Antibody mutations at the surface of a bacterial Roadblock/LAMTOR2 domain

A phenylalanine one residue from the end of the target sequence marked this site, lying against side chains from both antibody chains. The target was a bacterial Roadblock/LAMTOR2 domain-containing protein, or possibly one domain of it, and the binder was an antibody Fv. All structures and changes in binding described here were predicted by computation, and none was measured.

Target sequence: MIDKIFQISNHVRYVAIYQDGKLQTQAKDGTKGASSSESDKYEELIANPVMLKAASQRGNIDCGGLDFLLIRYGNFFQFILPVSWGHVSVCIDKDAEPIVIGNKVKEFFVNELKFA

Starting design: VH: EVQLVESGGGLVQPGGSLRLSCAASGFTFSDYYMNWVRQAPGKGLEWVGQISSKTFGSTTHYAESVKGRFTISRDDSKNSLYLQMNSLKTEDTAVYYCAREEPIYYGFDYWGQGTTVTVSS VL: DIVMTQTPLSLSVTPGQPASISCKSSQSLQLPSGVNLLNWVLQKPGQSPQRLIYEASKRASGVPDRFSGSGSGTDFTLKISRVEAEDVGVYYCMQLLKGFTFGQGTKLEIK

Modelled complex:
């Protein structure tokens, strides 16, 4: 599953899947060691869930709900897709097209959910 | 000028096998999810199965009614989609369409003309 | 499995008059985003199917604006504001939330 996300683009640096309280992560070989295991856990277990919840609550008022979250950090984009069992997080190089890549991530997961 | 052309339909006895082809042109075939949909005589449309794009490893999904008997494959070098049908039943008698799946929630934007499969004694 | 139920199964309409077709799903087709995963498909006599509506309410390219889709969750409607002779055929709704499932079809005829 994670390996297919990396095949979308060579600009994908990191993939995290948070499913039913379990976290799976993988970094591209050239980016291994760019962040600590503790900062990855904080990001996917605390920061991203909190941001997703806040954006979802705001979106449900009068914005048609939350589709995805895109964050521009100084060094990369982070694309975060909420799904029924958790979320998917993808870090994308700053010189790439994050919406194009993110839409392909969404296509993959929407299709897999059809048959889950 | 997207085109999908099915072929390989015919008459086959129950328990027999048949292979359908769908020739694609006018688009980058390897980028698209492809589907088979069938229509029994005088009946409605029934989804048969799906194959993902090359990027996603050409993985397949099937309707329960055909699972284990039908196999979808693709040859991206020939822009071709295939349906291998084994252990055919009279219930499999239908016109078979190939259909291109448009990305993200949009369904099937192009359909072929169909090829007829008749399973009869 | 999601069951799709269309009503009516057959419809005769005088040219220039409106037509309305109902589609009900056994489960909600609405994503958390609010998007409804429902298509409308037309099969004209002797022709292959063609997509009319996606996301319950958005017209596919080249579809005349006399076709409109509405509804959400489990209840959906296709409307033709002024039926023309070229609109003859069988109309199917299709869910695409869990696999792909078509309704039984609604045959539209001109009287």
């Amino acid at each position: 599953m994670i390996d297919k996300i990396f095949q979308i683009s060579n600009h994908v640096r990191y993939v995290a899947i948070y499913q039913d309280g379990k976290l799976q992560t993988q970094a591209k070989d050239g980016t291994k060691g760019a962040s600590s295991s503790e900062s990855d856990k904080y990001e996917e277990l605390i920061a991203n869930p909190v941001m997703l919840k806040a954006a979802s609550q705001r979106g449900n008022i009068d914005c048609g709900g939350l589709d995805f979250l895109l964050i521009r950090y100084g060094n990369f984009f982070q694309f975060i897709l909420p799904v029924s069992w958790g979320h998917v997080s993808v870090c994308i190089d700053k010189d790439a097209e994050p919406i194009v890549i993110g839409n392909k991530v969404k296509e993959f997961f929407v299709n897999e959910l059809k048959f889950a | 000028e997207v085109q999908l052309v099915e072929s390989g339909g015919g008459l086959v006895q129950p328990g027999g096998s048949l292979r359908l082809s769908c020739a694609a042109s006018g688009f980058t075939f390897s980028d698209y999810y492809m589907n088979w949909v069938r229509q029994a005589p005088g009946k409605g449309l029934e989804w048969v199965g799906q194959i993902s794009s090359k990027t996603f490893g050409s993985t397949t999904h099937y309707a329960e009614s055909v699972k284990g008997r039908f196999t979808i494959s693709r040859d991206d070098s020939k822009n071709s989609l295939y349906l291998q049908m084994n252990s055919l039943k009279t219930e499999d008698t239908a016109v078979y369409y190939c259909a291109r799946e448009e990305p993200i929630y949009y369904g099937f934007d192009y359909w072929g003309q169909g090829t007829t499969v008749t399973v009869s004694s | 499995d999601i069951v799709m139920t269309q009503t009516p199964l057959s419809l005769s309409v005088t040219p220039g008059q409106p037509a309305s077709i109902s589609c009900k799903s056994s489960q909600s087709l609405q994503l958390p985003s609010g998007v409804n995963l429902l298509n409308w498909v037309l099969q004209k006599p002797g022709q292959s199917p063609q997509r009319l509506i996606y996301e319950a309410s958005k017209r596919a390219s080249g579809v005349p604006d006399r076709f409109s889709g509405s509804g959400s969750g489990t209840d959906f409607t296709l409307k033709i504001s002024r039926v023309e002779a070229e609109d003859v055929g069988v109309y199917y709704c299709m869910q695409l939330l869990k696999g792909f499932t078509f309704g039984q079809g609604t045959k539209l005829e001109i009287k």

Numbering runs sequentially along each chain. At the start, target Phe115 met heavy-chain Trp47, Gln50 and His61 and light-chain Phe100. Heavy-chain Gln50 also hydrogen-bonded to target Asn111, and the backbone of light-chain Leu96 and Gly99 to target Lys114. Each candidate was made from the running best, initially this design, and compared with it.

The first candidate combined heavy-chain p.Phe56Trp/p.Glu101Tyr with light-chain p.Gly99Glu. The CDR-H2 phenylalanine had rested on target Ile8 and Phe108, the CDR-H3 glutamate had grazed target Asn111 and Lys114, and the CDR-L3 glycine had bonded to that lysine's backbone. The combination was predicted to weaken binding greatly. No reliable pose emerged, although replacing the flexible glycine may have strained the backbone pairing.

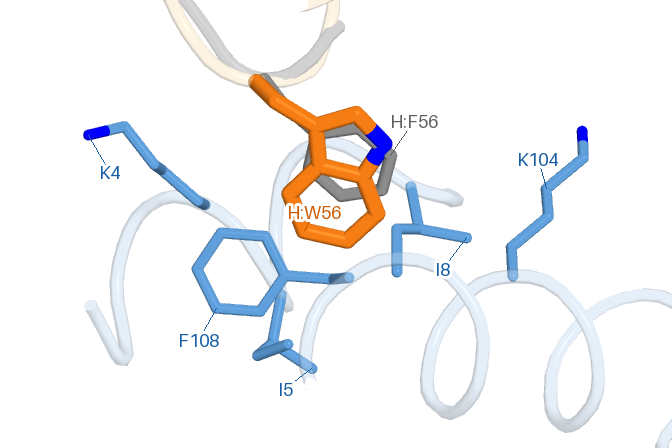
Heavy-chain p.Phe56Trp overlaid on the earlier pose, with the old side chain gray, the new one orange and target residues, including Ile8 and Phe108, blue. In every panel, a dashed line is a polar contact in that particular model; the text follows the consensus of the predictions, so the two can differ.

Light-chain p.Ser33Thr/p.Phe100Met changed a CDR-L1 serine that skimmed the target's Gly64–Leu66 loop and a CDR-L3 ring that lay against target Lys114 and Phe115. The pair was computed to be unfavorable. Its contacts were uncertain, but a flexible methionine might support target Phe115 less well than a flat ring.

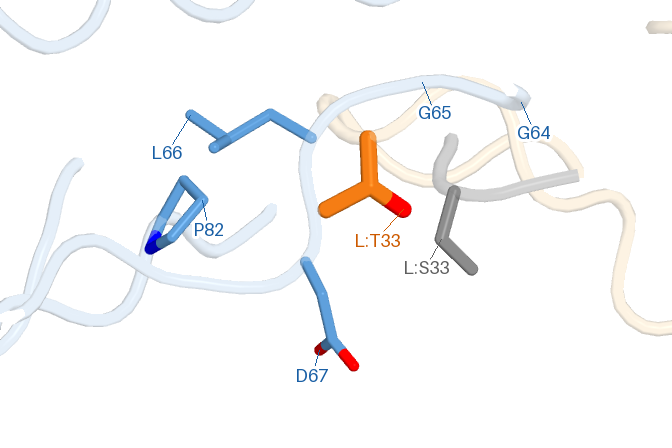
Light-chain p.Ser33Thr beside target Gly64, Gly65, Leu66 and Asp67.

Light-chain p.Ser33Thr was next paired with heavy-chain p.Tyr105Phe, which removed the hydroxyl from a CDR-H3 ring contacting target Lys106 and Val110. These mutations were predicted to impair binding severely. The complex could not be modelled with confidence, leaving so large an effect of two conservative changes unexplained.

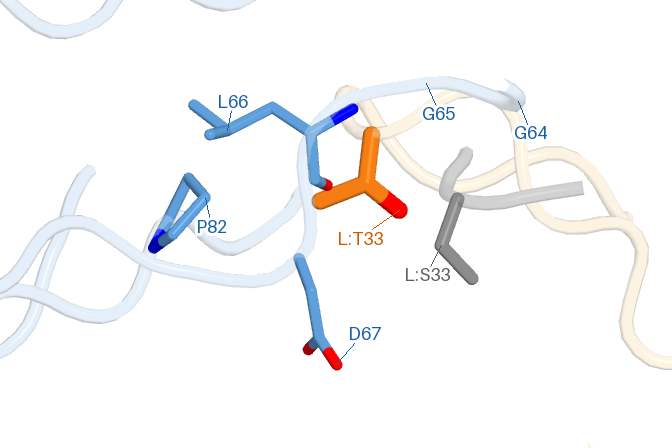
Light-chain p.Ser33Thr with the target's Gly64–Asp67 loop and Pro82.

Light-chain p.Pro32Leu, tested alone, replaced a CDR-L1 proline in marginal contact with target Asn60 and Gly65. It was computed to be strongly unfavorable. The leucine could not be placed reliably. Proline restricts the backbone, and in this background the loop may have needed that restraint.

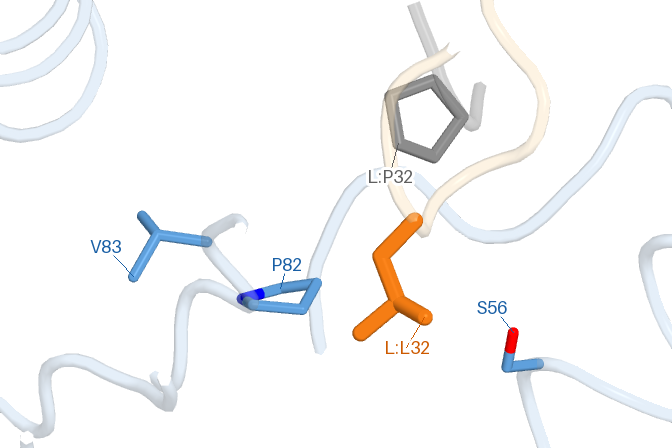
Light-chain p.Pro32Leu near target Ser56, Pro82 and Val83.

In heavy-chain p.Thr55Tyr/p.Pro103Arg, the CDR-H2 threonine had leaned on target Ile8 and the CDR-H3 proline had just reached target Glu107. The change was predicted to weaken binding. Without a dependable structure, crowding by the larger side chains and loosening of CDR-H3 remained only possibilities.

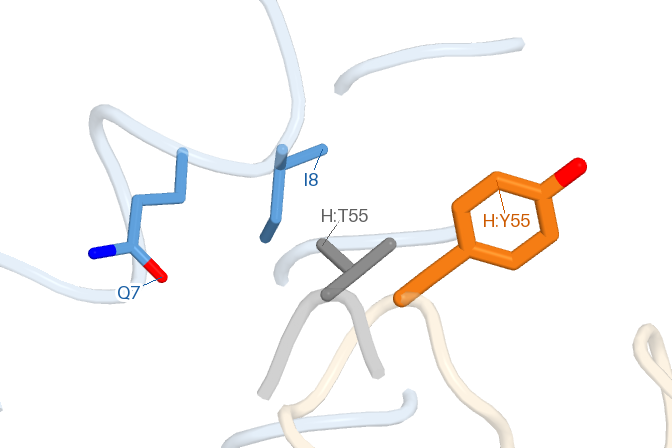
Heavy-chain p.Thr55Tyr next to target Gln7 and Ile8.

Heavy-chain p.Asp109Glu, at a CDR-H3 position without persistent target contact, came with light-chain p.Ser33Gly, at the edge of the target's Gly64–Leu66 loop. The result was computed to be about neutral, and the starting design was retained. The glutamate still made no lasting contact and the glycine brushed the same loop, suggesting that neither original side chain contributed much here.

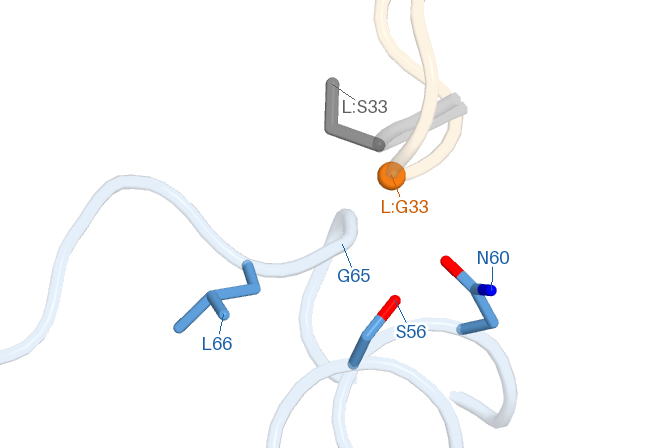
Light-chain p.Ser33Gly near target Asn60, Gly65 and Leu66, with the earlier binder overlaid on the new pose.

Heavy-chain p.Gln50Asn/p.Phe56Tyr shortened the CDR-H2 amide that engaged target Asn111 and Phe115, and added a hydroxyl to the ring on target Ile8 and Phe108. Binding was predicted to weaken sharply. No trustworthy pose was obtained. The shorter amide may have fallen out of hydrogen-bonding range, or the hydroxyl may have suited its nonpolar neighbours poorly.

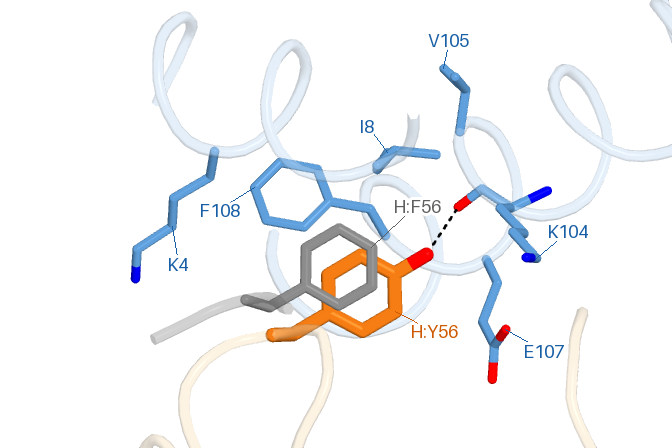
Heavy-chain p.Phe56Tyr among target Ile8, Lys104, Glu107 and Phe108.

Another candidate joined heavy-chain p.Ile104Asn to light-chain p.Leu97Trp. The CDR-H3 isoleucine had lain along target Asn103 and Glu107, whereas the CDR-L3 leucine had scarcely met target Lys114. Together they were computed to be highly unfavorable. The new geometry was unresolved, so lost nonpolar packing could not be distinguished from excess bulk in CDR-L3.

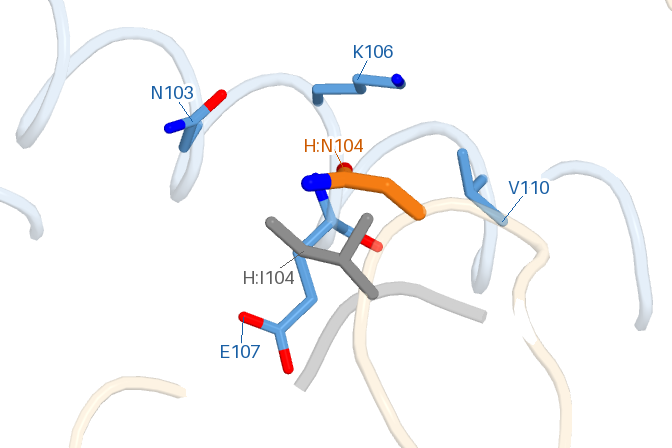
Heavy-chain p.Ile104Asn facing target Asn103, Lys106, Glu107 and Val110.

Heavy-chain p.Tyr105Trp enlarged the ring on target Lys106 and Val110, while light-chain p.Gly34Ser altered a CDR-L1 residue in faint contact with target Gly64. This was predicted to impair binding. The model gave no firm contacts to explain it, though the indole may have fitted poorly against the helix.

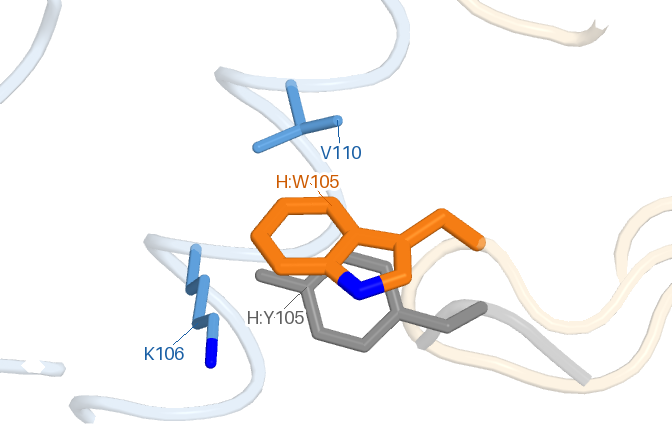
Heavy-chain p.Tyr105Trp beside target Lys106 and Val110.

Heavy-chain p.Gln50Met was tested with light-chain p.Lys98Gln. The glutamine had bonded to target Asn111 and flanked target Phe115, and the CDR-L3 lysine had only grazed target Lys114. The pair was predicted to weaken binding greatly, and its pose was uncertain. Methionine cannot reproduce the amide's hydrogen bond, a plausible cause, although neither replacement of this glutamine was tested alone.

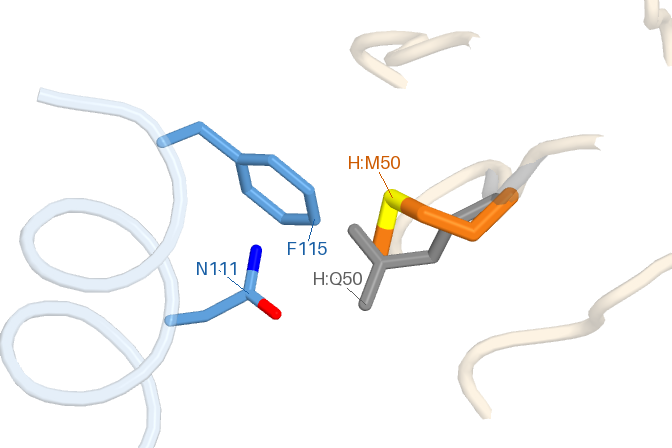
Heavy-chain p.Gln50Met overlaid on the earlier pose, with target Asn111 and Phe115.

Heavy-chain p.Phe56Trp, at the ring facing target Ile8 and Phe108, was then combined with light-chain p.Pro32Ala, at the proline bordering target Asn60 and Gly65. The candidate was computed to be strongly unfavorable. It had no well-defined placement, and an oversized ring, a more mobile CDR-L1 or both could have been responsible.

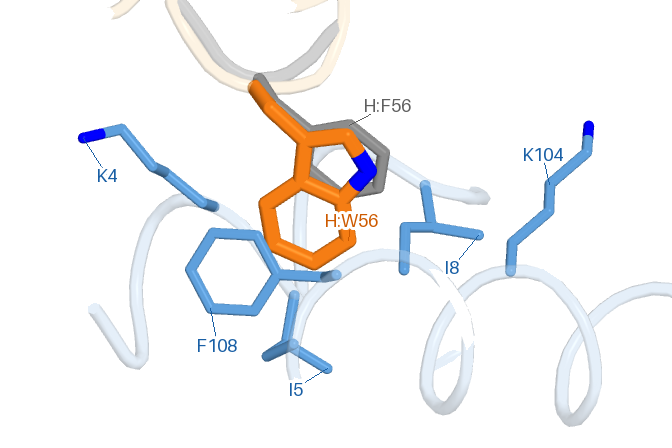
Heavy-chain p.Phe56Trp superimposed on the earlier pose near target Ile8, Lys104 and Phe108.

Heavy-chain p.Glu101Leu alone removed the carboxylate at the fringe of target Asn111 and Lys114. It was predicted to impair binding. The leucine's contacts could not be established, but the negative charge may have complemented the target lysine even without close contact.

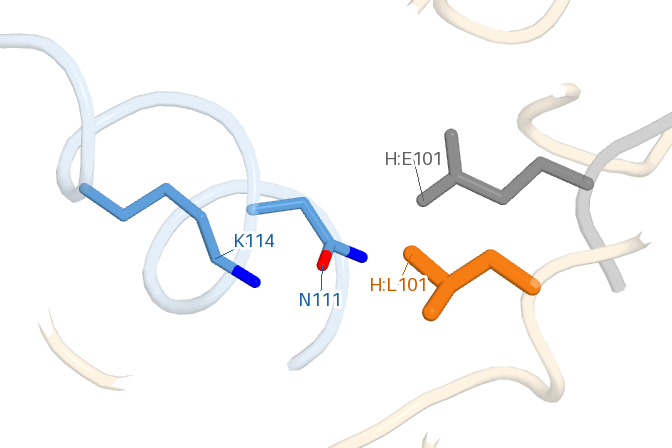
Heavy-chain p.Glu101Leu near target Asn111 and Lys114.

Heavy-chain p.Phe56His/p.Tyr105Arg replaced both the ring on target Ile8 and Phe108 and the ring on target Lys106 and Val110. The pair was predicted to strengthen binding, and this candidate became the running best. The histidine kept the phenylalanine's partners, added target Lys104 and Glu107, and hydrogen-bonded to that lysine's backbone. The arginine made no persistent contact. Elsewhere, heavy-chain Tyr106 settled on target Val110 and light-chain Pro32 on target Val83, while heavy-chain Ile104 lost its packing against target Glu107. These scattered changes suggested that the antibody had shifted on the target, but neither mutation could be credited alone.

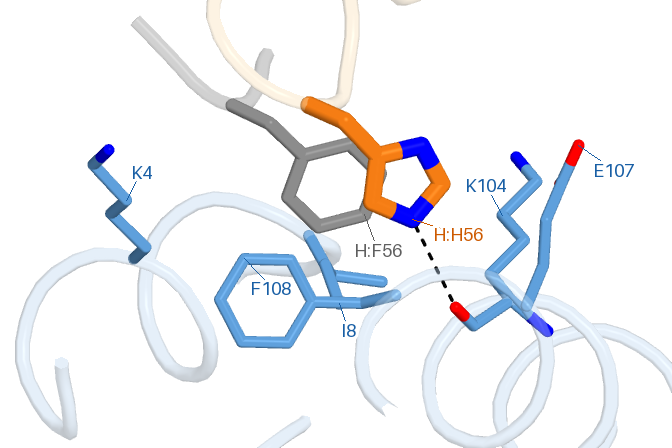
Heavy-chain p.Phe56His among target Ile8, Lys104, Glu107 and Phe108.

On that background, heavy-chain p.Thr55Ile/p.His56Phe was combined with light-chain p.Pro32Leu. The threonine had contacted target Ile8, the histidine had bonded to target Lys104, and the proline by then lay against target Pro82, Val83 and Ser84. The set was computed to be favorable and was carried forward. The isoleucine stayed on target Ile8, and the restored phenylalanine met target Ile8, Lys104 and Phe108 without the histidine's hydrogen bond. The leucine covered target Pro82 and Val83, and light-chain Ser33 gained contact with target Asp67. Better nonpolar matching at both patches was a plausible reason. The same leucine had been strongly unfavorable in the starting design, so either its changed surroundings accommodated it or the accompanying mutations outweighed its cost.

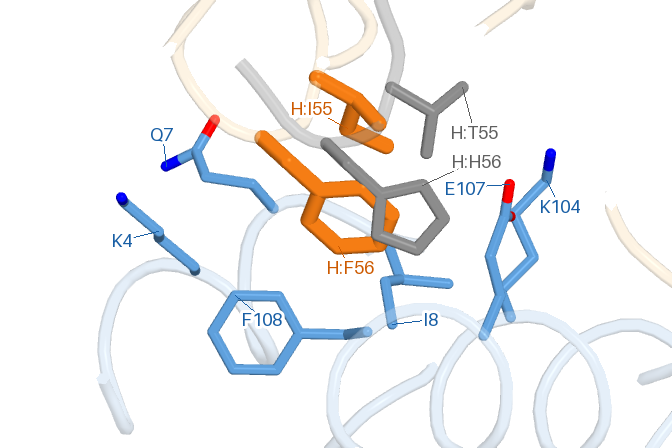
Heavy-chain p.Thr55Ile/p.His56Phe with target Lys4, Ile8, Lys104 and Phe108.

Light-chain p.Gly34Lys added a long side chain where glycine had only skimmed target Gly64. It was predicted to improve binding and was kept in the running best. The lysine packed against that target glycine, probably using its methylene groups to cover exposed backbone. No salt bridge was identified.

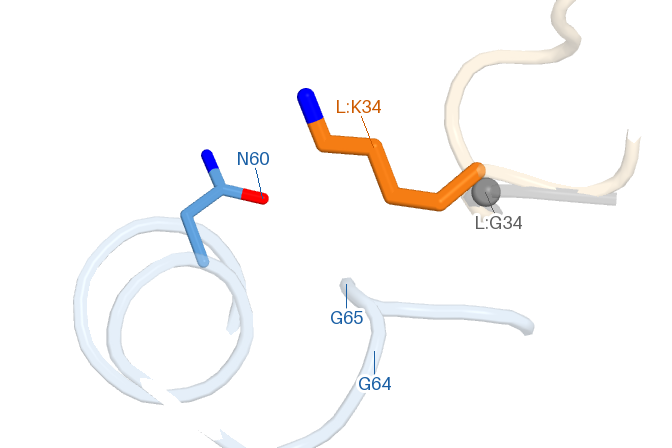
Light-chain p.Gly34Lys beside target Asn60, Gly64 and Gly65.

Heavy-chain p.Ile55Ser/p.Glu101Lys shrank the side chain on target Ile8 and reversed the charge bordering target Asn111 and Lys114. It was predicted to impair binding severely and was not kept. No reliable complex resulted, but lost hydrophobic contact and repulsion from the target lysine were both plausible.

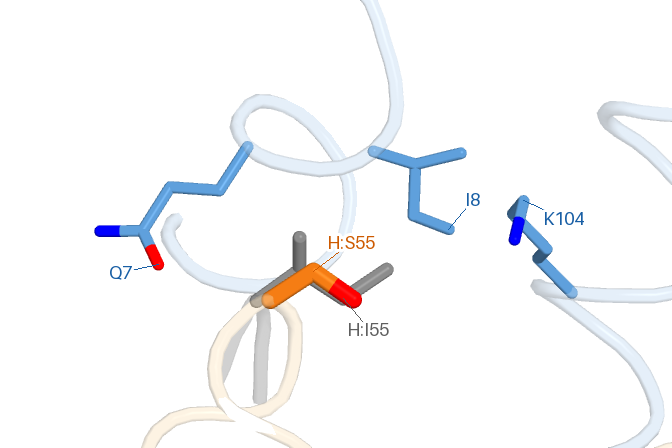
Heavy-chain p.Ile55Ser overlaid on the earlier pose, with target Gln7, Ile8 and Lys104.

The best design overall carried heavy-chain p.Thr55Ile/p.Tyr105Arg and light-chain p.Pro32Leu/p.Gly34Lys. It was predicted to bind far better than the start, with a confidently modelled interface.

Final design: VH: EVQLVESGGGLVQPGGSLRLSCAASGFTFSDYYMNWVRQAPGKGLEWVGQISSKIFGSTTHYAESVKGRFTISRDDSKNSLYLQMNSLKTEDTAVYYCAREEPIRYGFDYWGQGTTVTVSS VL: DIVMTQTPLSLSVTPGQPASISCKSSQSLQLLSKVNLLNWVLQKPGQSPQRLIYEASKRASGVPDRFSGSGSGTDFTLKISRVEAEDVGVYYCMQLLKGFTFGQGTKLEIK

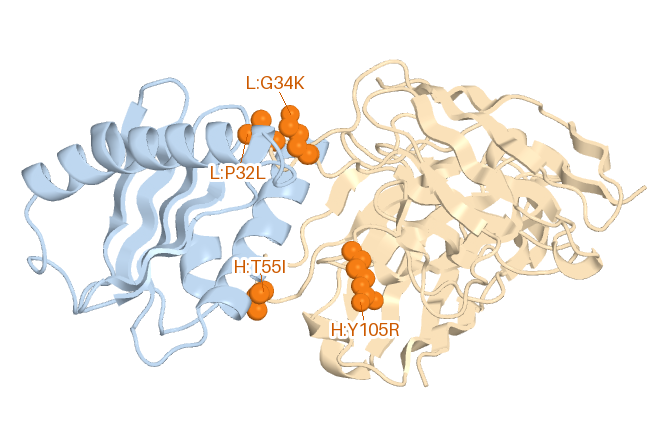
The final complex, with the target pale blue, the binder pale orange and side chains that differ from the start as orange spheres.

The predictions favored keeping heavy-chain Trp47 and His61 and light-chain Phe100 as an aromatic surround for target Phe115, together with the heavy-chain Gln50 amide on target Asn111 and the CDR-L3 backbone bonds to target Lys114. The nonpolar patch at target Ile8 and Phe108 suited heavy-chain Ile55 and a compact ring at heavy-chain position 56, either phenylalanine or histidine. Heavy-chain Tyr106 covered target Val110, so no ring was needed at heavy-chain position 105. In the later background, CDR-L1 accepted leucine against target Pro82 and Val83 and benefited from lysine against target Gly64. The predictions disfavored losing the acid at heavy-chain position 101 and introducing light-chain Leu32 alone into the starting design. Less certainly, because these mutations came only in combinations, they argued against enlarging heavy-chain Phe56 or replacing heavy-chain Gln50, light-chain Gly99 or light-chain Phe100.